Minibinder variants against a Corallococcus NTF2 family protein

The target is a nuclear transport factor 2 (NTF2) family protein from Corallococcus, or possibly one domain of it.

Target sequence: MSSGAPAATMTGAPQSQTQGRRQPMLKETHANVESSRSAQSTRARMVDTVYCYFDEVLGQGRLELIDALMTPGVALRGPARPESGAGREGLRRFVRKLRGSAPGVQFALERRAIQGNKVAVRWRAEGSHPGPVPRGLYVFVFEDDRVAELWMHDLDPDSCSAVGLPRRAA

The site lies mostly on strands, where hydrophobic side chains mix with charged ones, and extends onto a helix and nearby loops. The binder has 73 residues in three helices.

Starting design: SREREREREREILREFRRSIPLVSEAGVRRALERLKEKGKLTEEDVRELAQFARDFNEFVREFREAYRRLAAA

A model of the two together, with the target as the first chain:
């Protein structure tokens, strides 16, 4: 019983234990390397998109980039989702509000995990605000090269609220 | 009301589970081992890719636990 996701799309590792298998560059071996490079390129583009979102859109207010990073109908999901409306425009309203509330805020990614068309990150928000550092969890779900769903959860709701990030209902 | 809010949050958790499932770590490893047996992956490749699946599941479980605590309050 195999998973539906081909493992080859995730490889890029060096040949440390099976040197003999990799050194003869047969046509089949070359095709496998090219397939692995294609998967690595896709992962790299997804990671670049995620960093661009945090650094440029959230961190610098570059709202014009949203069209390049997100699908038109991007869905904002999860308990920390903003109440700013749907799609790209809802996301713009959220970012506009964040930049107004916390103009010096910057985001750092503490860790990320990649599986299939998804990038999961733990982030923290740093800036000129007093108090504990806000942290949260996002999952970006990609369609091709754009984010179609963004699941949002805060880990520190009081700290997130202090910088204008949405907090859990209650 | 609080009960309506809790039910909405439980529905969100069900939707999250459906949309962002845990991956089968054993299934992923079995598929990776088959590719290694065919000479398409090294042992290091298998370890790295299996770790990606574990890391992803860790994040998903963290989301689910946060949702569960919210729905129980």
């Amino acid at each position: 019983m195999s998973s539906g996701a081909p493992a080859a799309t995730m490889t890029g590792a060096p040949q440390s234990q099976t040197q003999g298998r990799r050194q003869p560059m047969l046509k089949e071996t070359h095709a496998n390397v090219e397939s692995s490079r294609s998967a690595q390129s896709t992962r790299a583009r997804m990671v670049d998109t995620v960093y661009c979102y945090f650094d440029e859109v959230l961190g610098q207010g570059r709202l014009e980039l949203i069209d390049a990073l997100m699908t038109p109908g991007v869905a904002l999901r999860g308990p920390a989702r903003p109440e700013s409306g749907a799609g790209r425009e809802g996301l713009r309203r959220f970012v506009r509000k964040l930049r107004g509330s916390a103009p010096g805020v910057q985001f750092a990614l503490e860790r990320r995990a990649i599986q299939g068309n998804k990038v999961a990150v733990r982030w923290r928000a740093e800036g000129s605000h007093p108090g504990p550092v806000p942290r949260g969890l996002y999952v970006f779900v990609f369609e091709d090269d754009r984010v179609a769903e963004l699941w949002m959860h805060d880990l520190d709701p009081d700290s997130c609220s202090a910088v204008g990030l949405p907090r859990r209902a209650a | 009301s609080r009960e309506r809010e809790r039910e909405r949050e439980r529905e969100i958790l069900r939707e999250f589970r459906r949309s962002i499932p845990l991956v089968s770590e054993a299934g992923v490893r079995r598929a990776l081992e088959r590719l290694k047996e065919k000479g398409k992956l090294t042992e290091e490749d298998v370890r790295e890719l299996a770790q990606f699946a574990r890391d992803f599941n860790e994040f998903v479980r963290e989301f689910r636990e946060a949702y569960r605590r919210l729905a129980a309050a």

All structures and outcomes here are computed, and none has been checked by experiment. Substitutions are always in the binder. Each mutant is made from the running best, initially the starting design, and compared with it.

1. The starting design has no reliable placement on the target, so binder L35 (helix 2) and F59 (helix 3) have no assignable contacts. What does L35I/F59W do? Prediction: Computed binding goes down. The mutant cannot be placed either, so contacts offer no explanation.

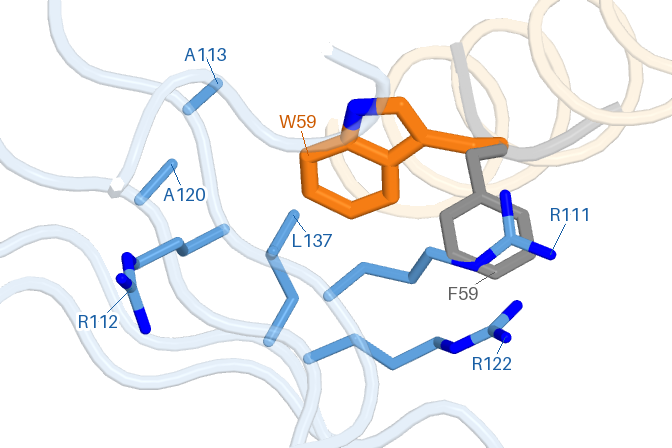
F59W near target R111, A120 and R122, with the old side chain gray, the new one orange and target residues blue. In every panel, a dashed line is a polar contact in that particular model; the discussion ignores those that don't recur across predictions.

2. Binder F52 and F63, both in helix 3, likewise lack defined partners. How does F52E/F63V fare? Prediction: A large predicted gain makes this the running best. The binder now settles on the target, E52 forming a salt bridge with target R43 and V63 resting against target L137 and H153. Charge pairing and a smaller hydrophobic side chain may both help, but their effects cannot be separated.

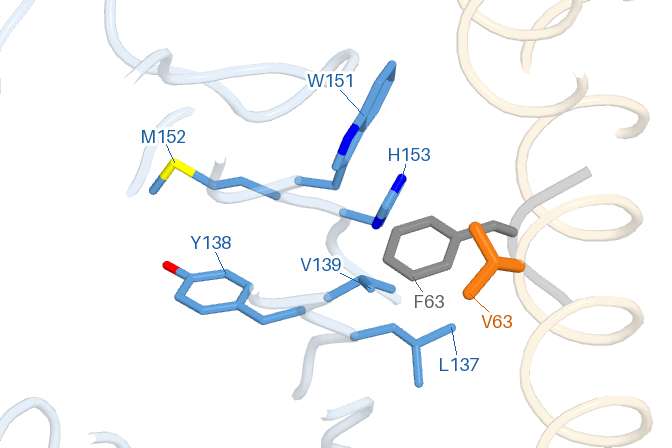
F63V beside target L137, W151 and H153.

3. In helix 3, D55 forms a salt bridge with target R111, and L70 lies against target P79 and R168. What follows from D55G/L70R? Prediction: Predicted affinity falls. R70 keeps target P79 and pairs with target D154, but G55 loses the salt bridge, the binder shifts, and its Y67 loses a hydrogen bond to target H153. Glycine may also weaken the helix.

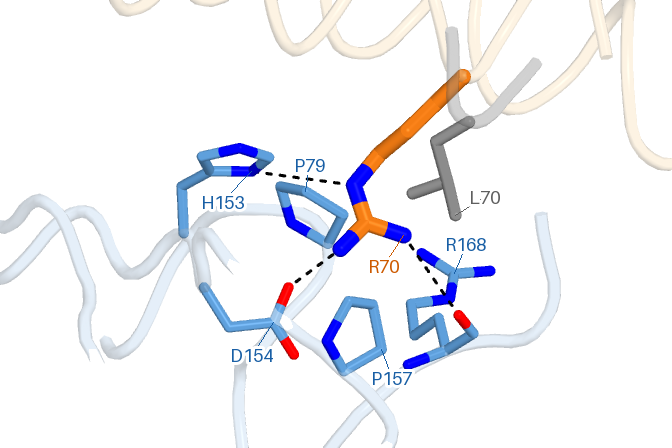
L70R with target P79, D154 and R168.

4. Binder loop residue K40 touches target N32. Does reversing its charge with K40E matter? Prediction: Computed binding goes up, and the substitution is kept. E40 only grazes target S36, while binder E52 gains contact with target A113. A more negative binder may suit this arginine-rich site, though no new salt bridge appears.

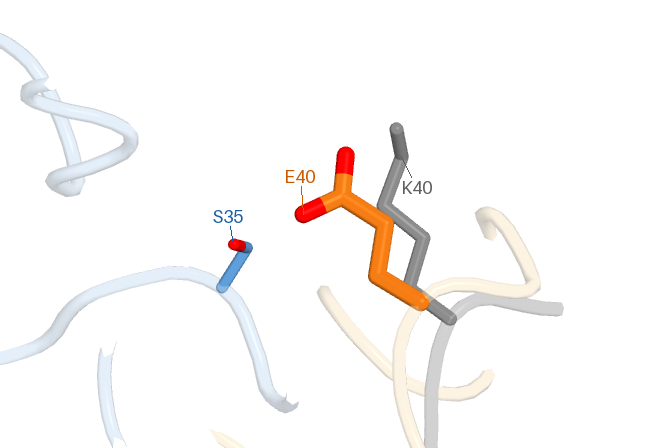
K40E near target S35.

5. F16 in helix 1 contacts target W151 and H153. Y67 in helix 3 touches target P79 and hydrogen-bonds to target H153. What is the effect of F16L/Y67R? Prediction: The mutant is predicted to bind far worse and has no dependable binding position. Removing two aromatic rings probably costs important packing.

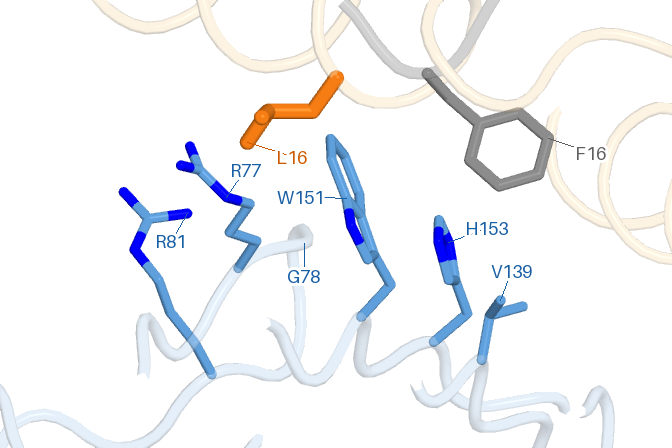
F16L among target V139, W151 and H153.

6. Binder loop residue I20 nestles against target K118, V139 and W151, while E58 in helix 3 pairs with target R111. What about I20V/E58R? Prediction: Predicted affinity is much lower, and the binder's placement becomes uncertain. Arginine may repel target R111, and the shorter valine may fill the hydrophobic patch less well.

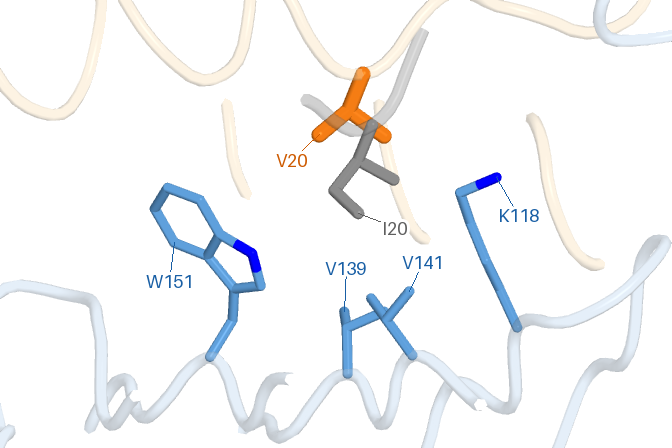
I20V with target K118, V139 and W151.

7. Binder F16 meets target W151 and H153, whereas R30 in helix 2 has no consistent partner. How does F16L/R30M compare? Prediction: It brings a large predicted loss. L16 retains only target W151, and M30 finds no steady partner. The binder shifts, and its Y67 loses the hydrogen bond to target H153. Position 16, being at the interface, is the likelier cause, though it is not isolated.

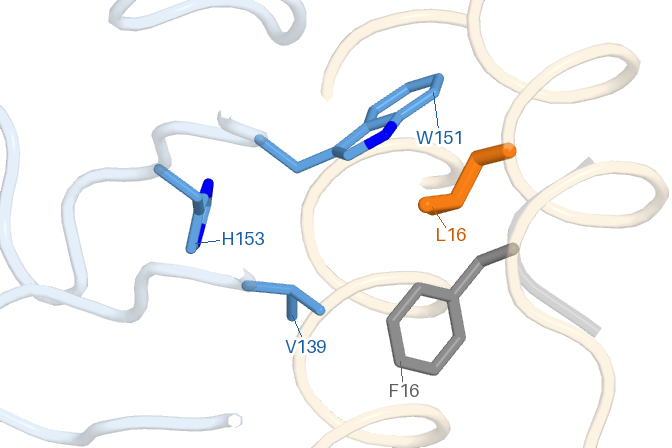
F16L beside target V139, W151 and H153.

8. In helix 3, F56 sits among target A113, Q115, K118 and A120, and Y67 meets target P79 and H153. What happens with F56L/Y67F? Prediction: Computed binding goes down sharply, leaving no trustworthy arrangement of the complex. Leucine may cover the strands less fully, and phenylalanine lacks tyrosine's hydrogen-bonding hydroxyl.

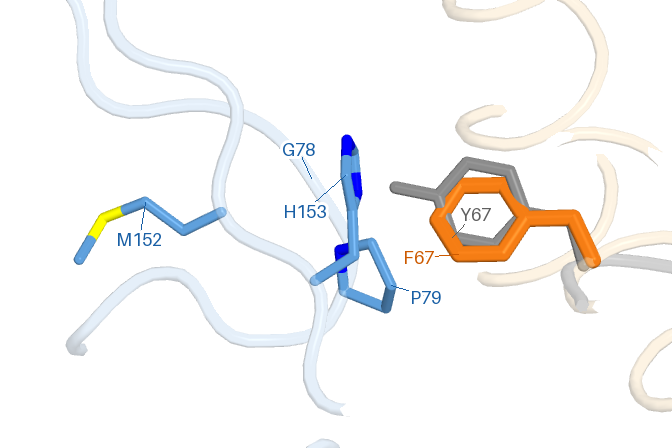
Y67F near target P79 and H153.

9. Binder R30 has no lasting contact, while F59 lies against target R111, A120 and V121. What does R30S/F59I bring? Prediction: Predicted affinity rises, and both substitutions carry forward. I59 touches target R111 and A120, S30 has no steady partner, and binder R8 is no longer close to the like charge of target R81. Reduced repulsion or a better fit at position 59 could be responsible.

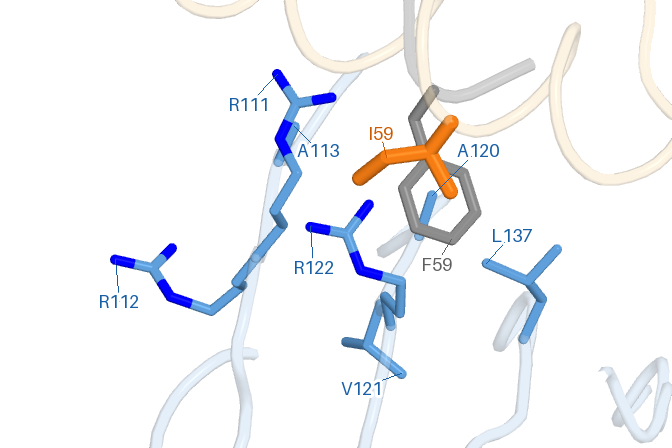
F59I among target R111, A120 and V121.

10. E9 in helix 1 has no regular partner. Binder E52 now pairs with target R43 and R112, touches target A113 and I114, and hydrogen-bonds to the latter's backbone. How does E9Y/E52D do? Prediction: It is predicted to bind worse. The binder shifts and its Y9 reaches target P79, but D52 loses both salt bridges while keeping the hydrogen bond. Aspartate may be too short to reach the arginines.

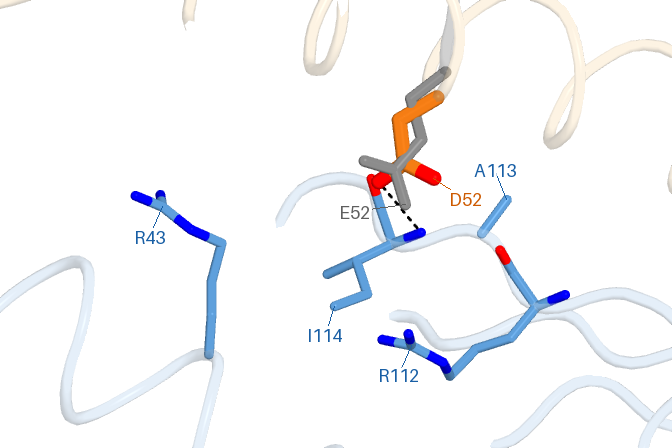
E52D with target R43, R112, A113 and I114.

11. In helix 3, L49 only brushes target R43, and Y67 rests on target P79 and H153, by now without its hydrogen bond. What comes of L49R/Y67L? Prediction: Predicted affinity is higher, giving a new running best. L67 keeps both partners, R49 lies against target R43 despite their like charges, and binder D55 adds packing against target R111. Leucine appears sufficient at 67, but the contacts do not clearly explain the gain.

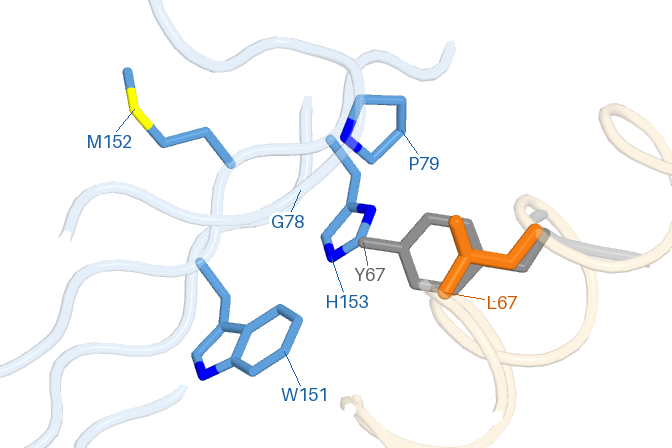
Y67L beside target P79 and H153.

12. Binder F16 now touches target V139 and W151. E62 in helix 3 pairs with target R122 and contacts target L137. What does F16I/E62R do? Prediction: Predicted affinity falls steeply, and no reliable complex emerges. Arginine likely turns attraction into repulsion, while isoleucine may be a poor replacement for the flat ring.

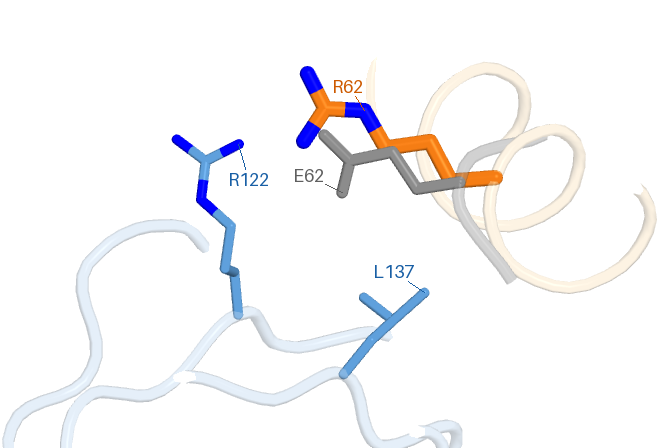
E62R with target R122 and L137.

13. Binder L67 contacts target P79 and H153. Does moving its branch point with L67I make a difference? Prediction: Computed binding is essentially unchanged, and the running best keeps leucine. I67 touches only target P79, suggesting that contact with target H153 is dispensable at this position.

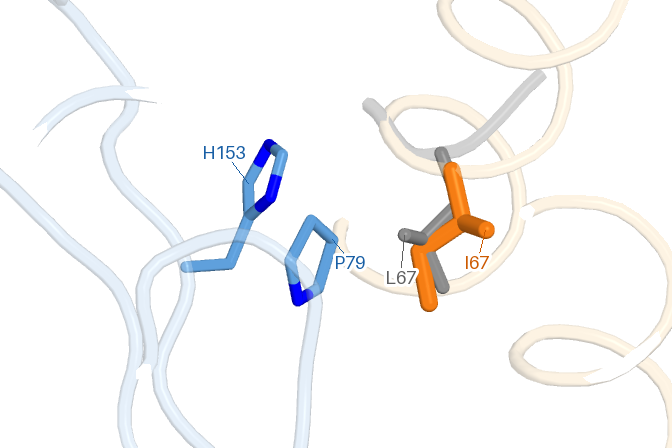
L67I near target P79 and H153.

14. Binder I20 meets target K118, V139 and W151, and binder E58 forms a salt bridge with target R111. Where does I20Y/E58P lead? Prediction: The result is a large predicted loss. The binder adopts a different position, with Y20 hydrogen-bonding to the backbone of target R112 and A113, and P58 making no stable contact. Proline probably distorts helix 3, and tyrosine may be too bulky for the original patch.

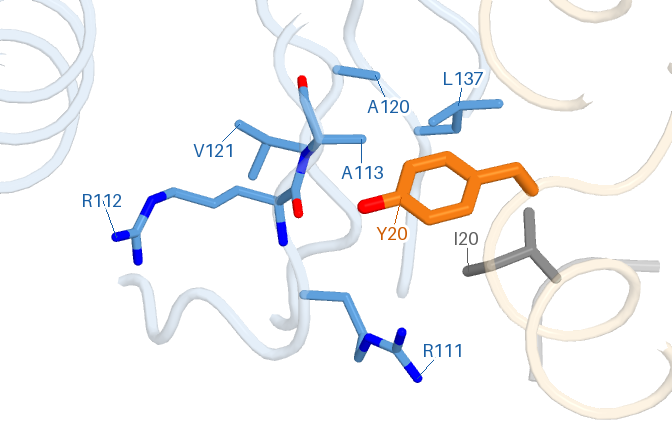
I20Y with target R112, A113, A120 and L137.

15. Binder F56 covers target A113, Q115, K118 and A120, and binder E58 pairs with target R111. How does F56L/E58Y fare? Prediction: It is predicted to bind much worse and cannot be placed with confidence. Lost packing and a lost salt bridge are both plausible causes. Both mutants containing F56L fare badly, though neither isolates it.

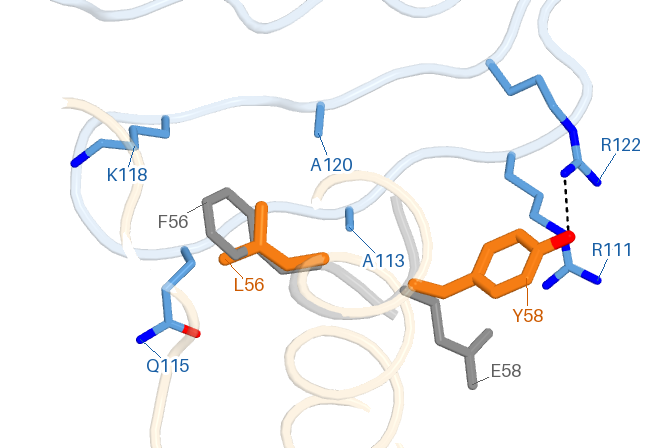
F56L/E58Y among target R111, A113, Q115, K118 and A120.

16. In helix 1, R8 has no persistent contact, and F16 leans on target V139 and W151. What is the effect of R8W/F16T? Prediction: Computed binding goes far down. W8 reaches target R168, but T16 only skims target W151 and H153, and binder I20 loses target K118. A small polar residue seems unable to supply phenylalanine's packing.

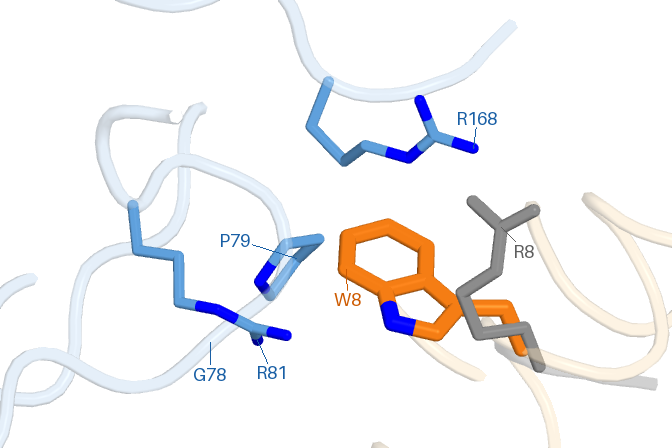
R8W near target P79, R81 and R168.

17. Binder I20 touches target K118, V139 and W151, while binder D55 lies against target R111 in a salt bridge. What does the conservative pair I20L/D55E do? Prediction: Predicted affinity is far lower. L20 keeps the same partners, but E55 loses the salt bridge. The binder shifts, its E15 gaining target W151 while its F16 and E58 lose packing against target V139 and R111, respectively. The longer acid may upset the fit, though leucine's shape could also contribute.

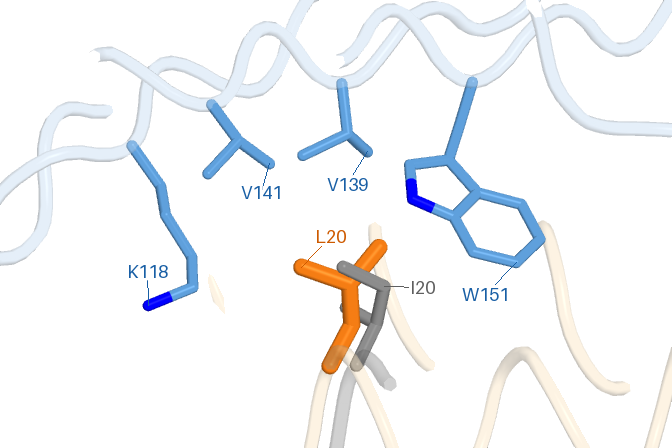
I20L beside target K118, V139 and W151.

The best design overall is mutant 11, which carries R30S/K40E/L49R/F52E/F59I/F63V/Y67L and is predicted to bind far better than the start.

Final design: SREREREREREILREFRRSIPLVSEAGVRSALERLKEKGELTEEDVRERAQEARDFNEIVREVREALRRLAAA

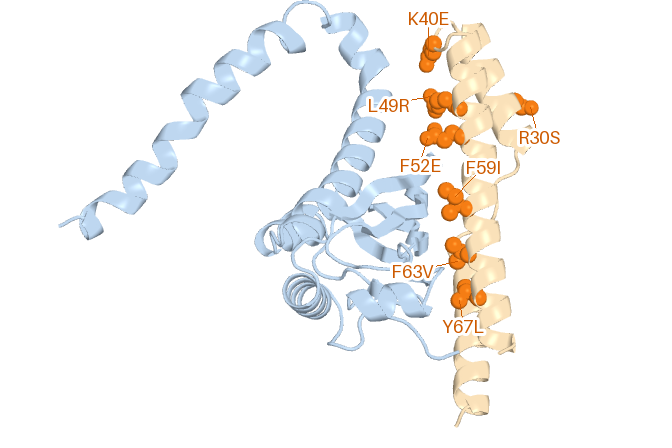
The final complex, with the target pale blue, the binder pale orange and side chains that differ from the start as orange spheres.

The predictions favor a binder whose helix 3 offers acids to the target's arginines: E52 to R43, D55 and E58 to R111, and E62 to R122. Length appears to matter, with glutamate preferred at 52 and aspartate at 55. Glutamate is also favored over lysine at loop position 40.

They also favor a closely fitted hydrophobic face: binder F16 and I20 against target V139 and W151, binder F56 over target A113 and A120, and smaller branched residues at binder positions 59 and 63. Leucine or isoleucine serves at binder position 67, which joins L70 against target P79.

The changes to avoid are removing the rings at 16 and 56, reshaping I20, reversing the interface acids' charge, and putting glycine or proline in helix 3. Most of these preferences rest on paired substitutions, so each residue's share remains an inference.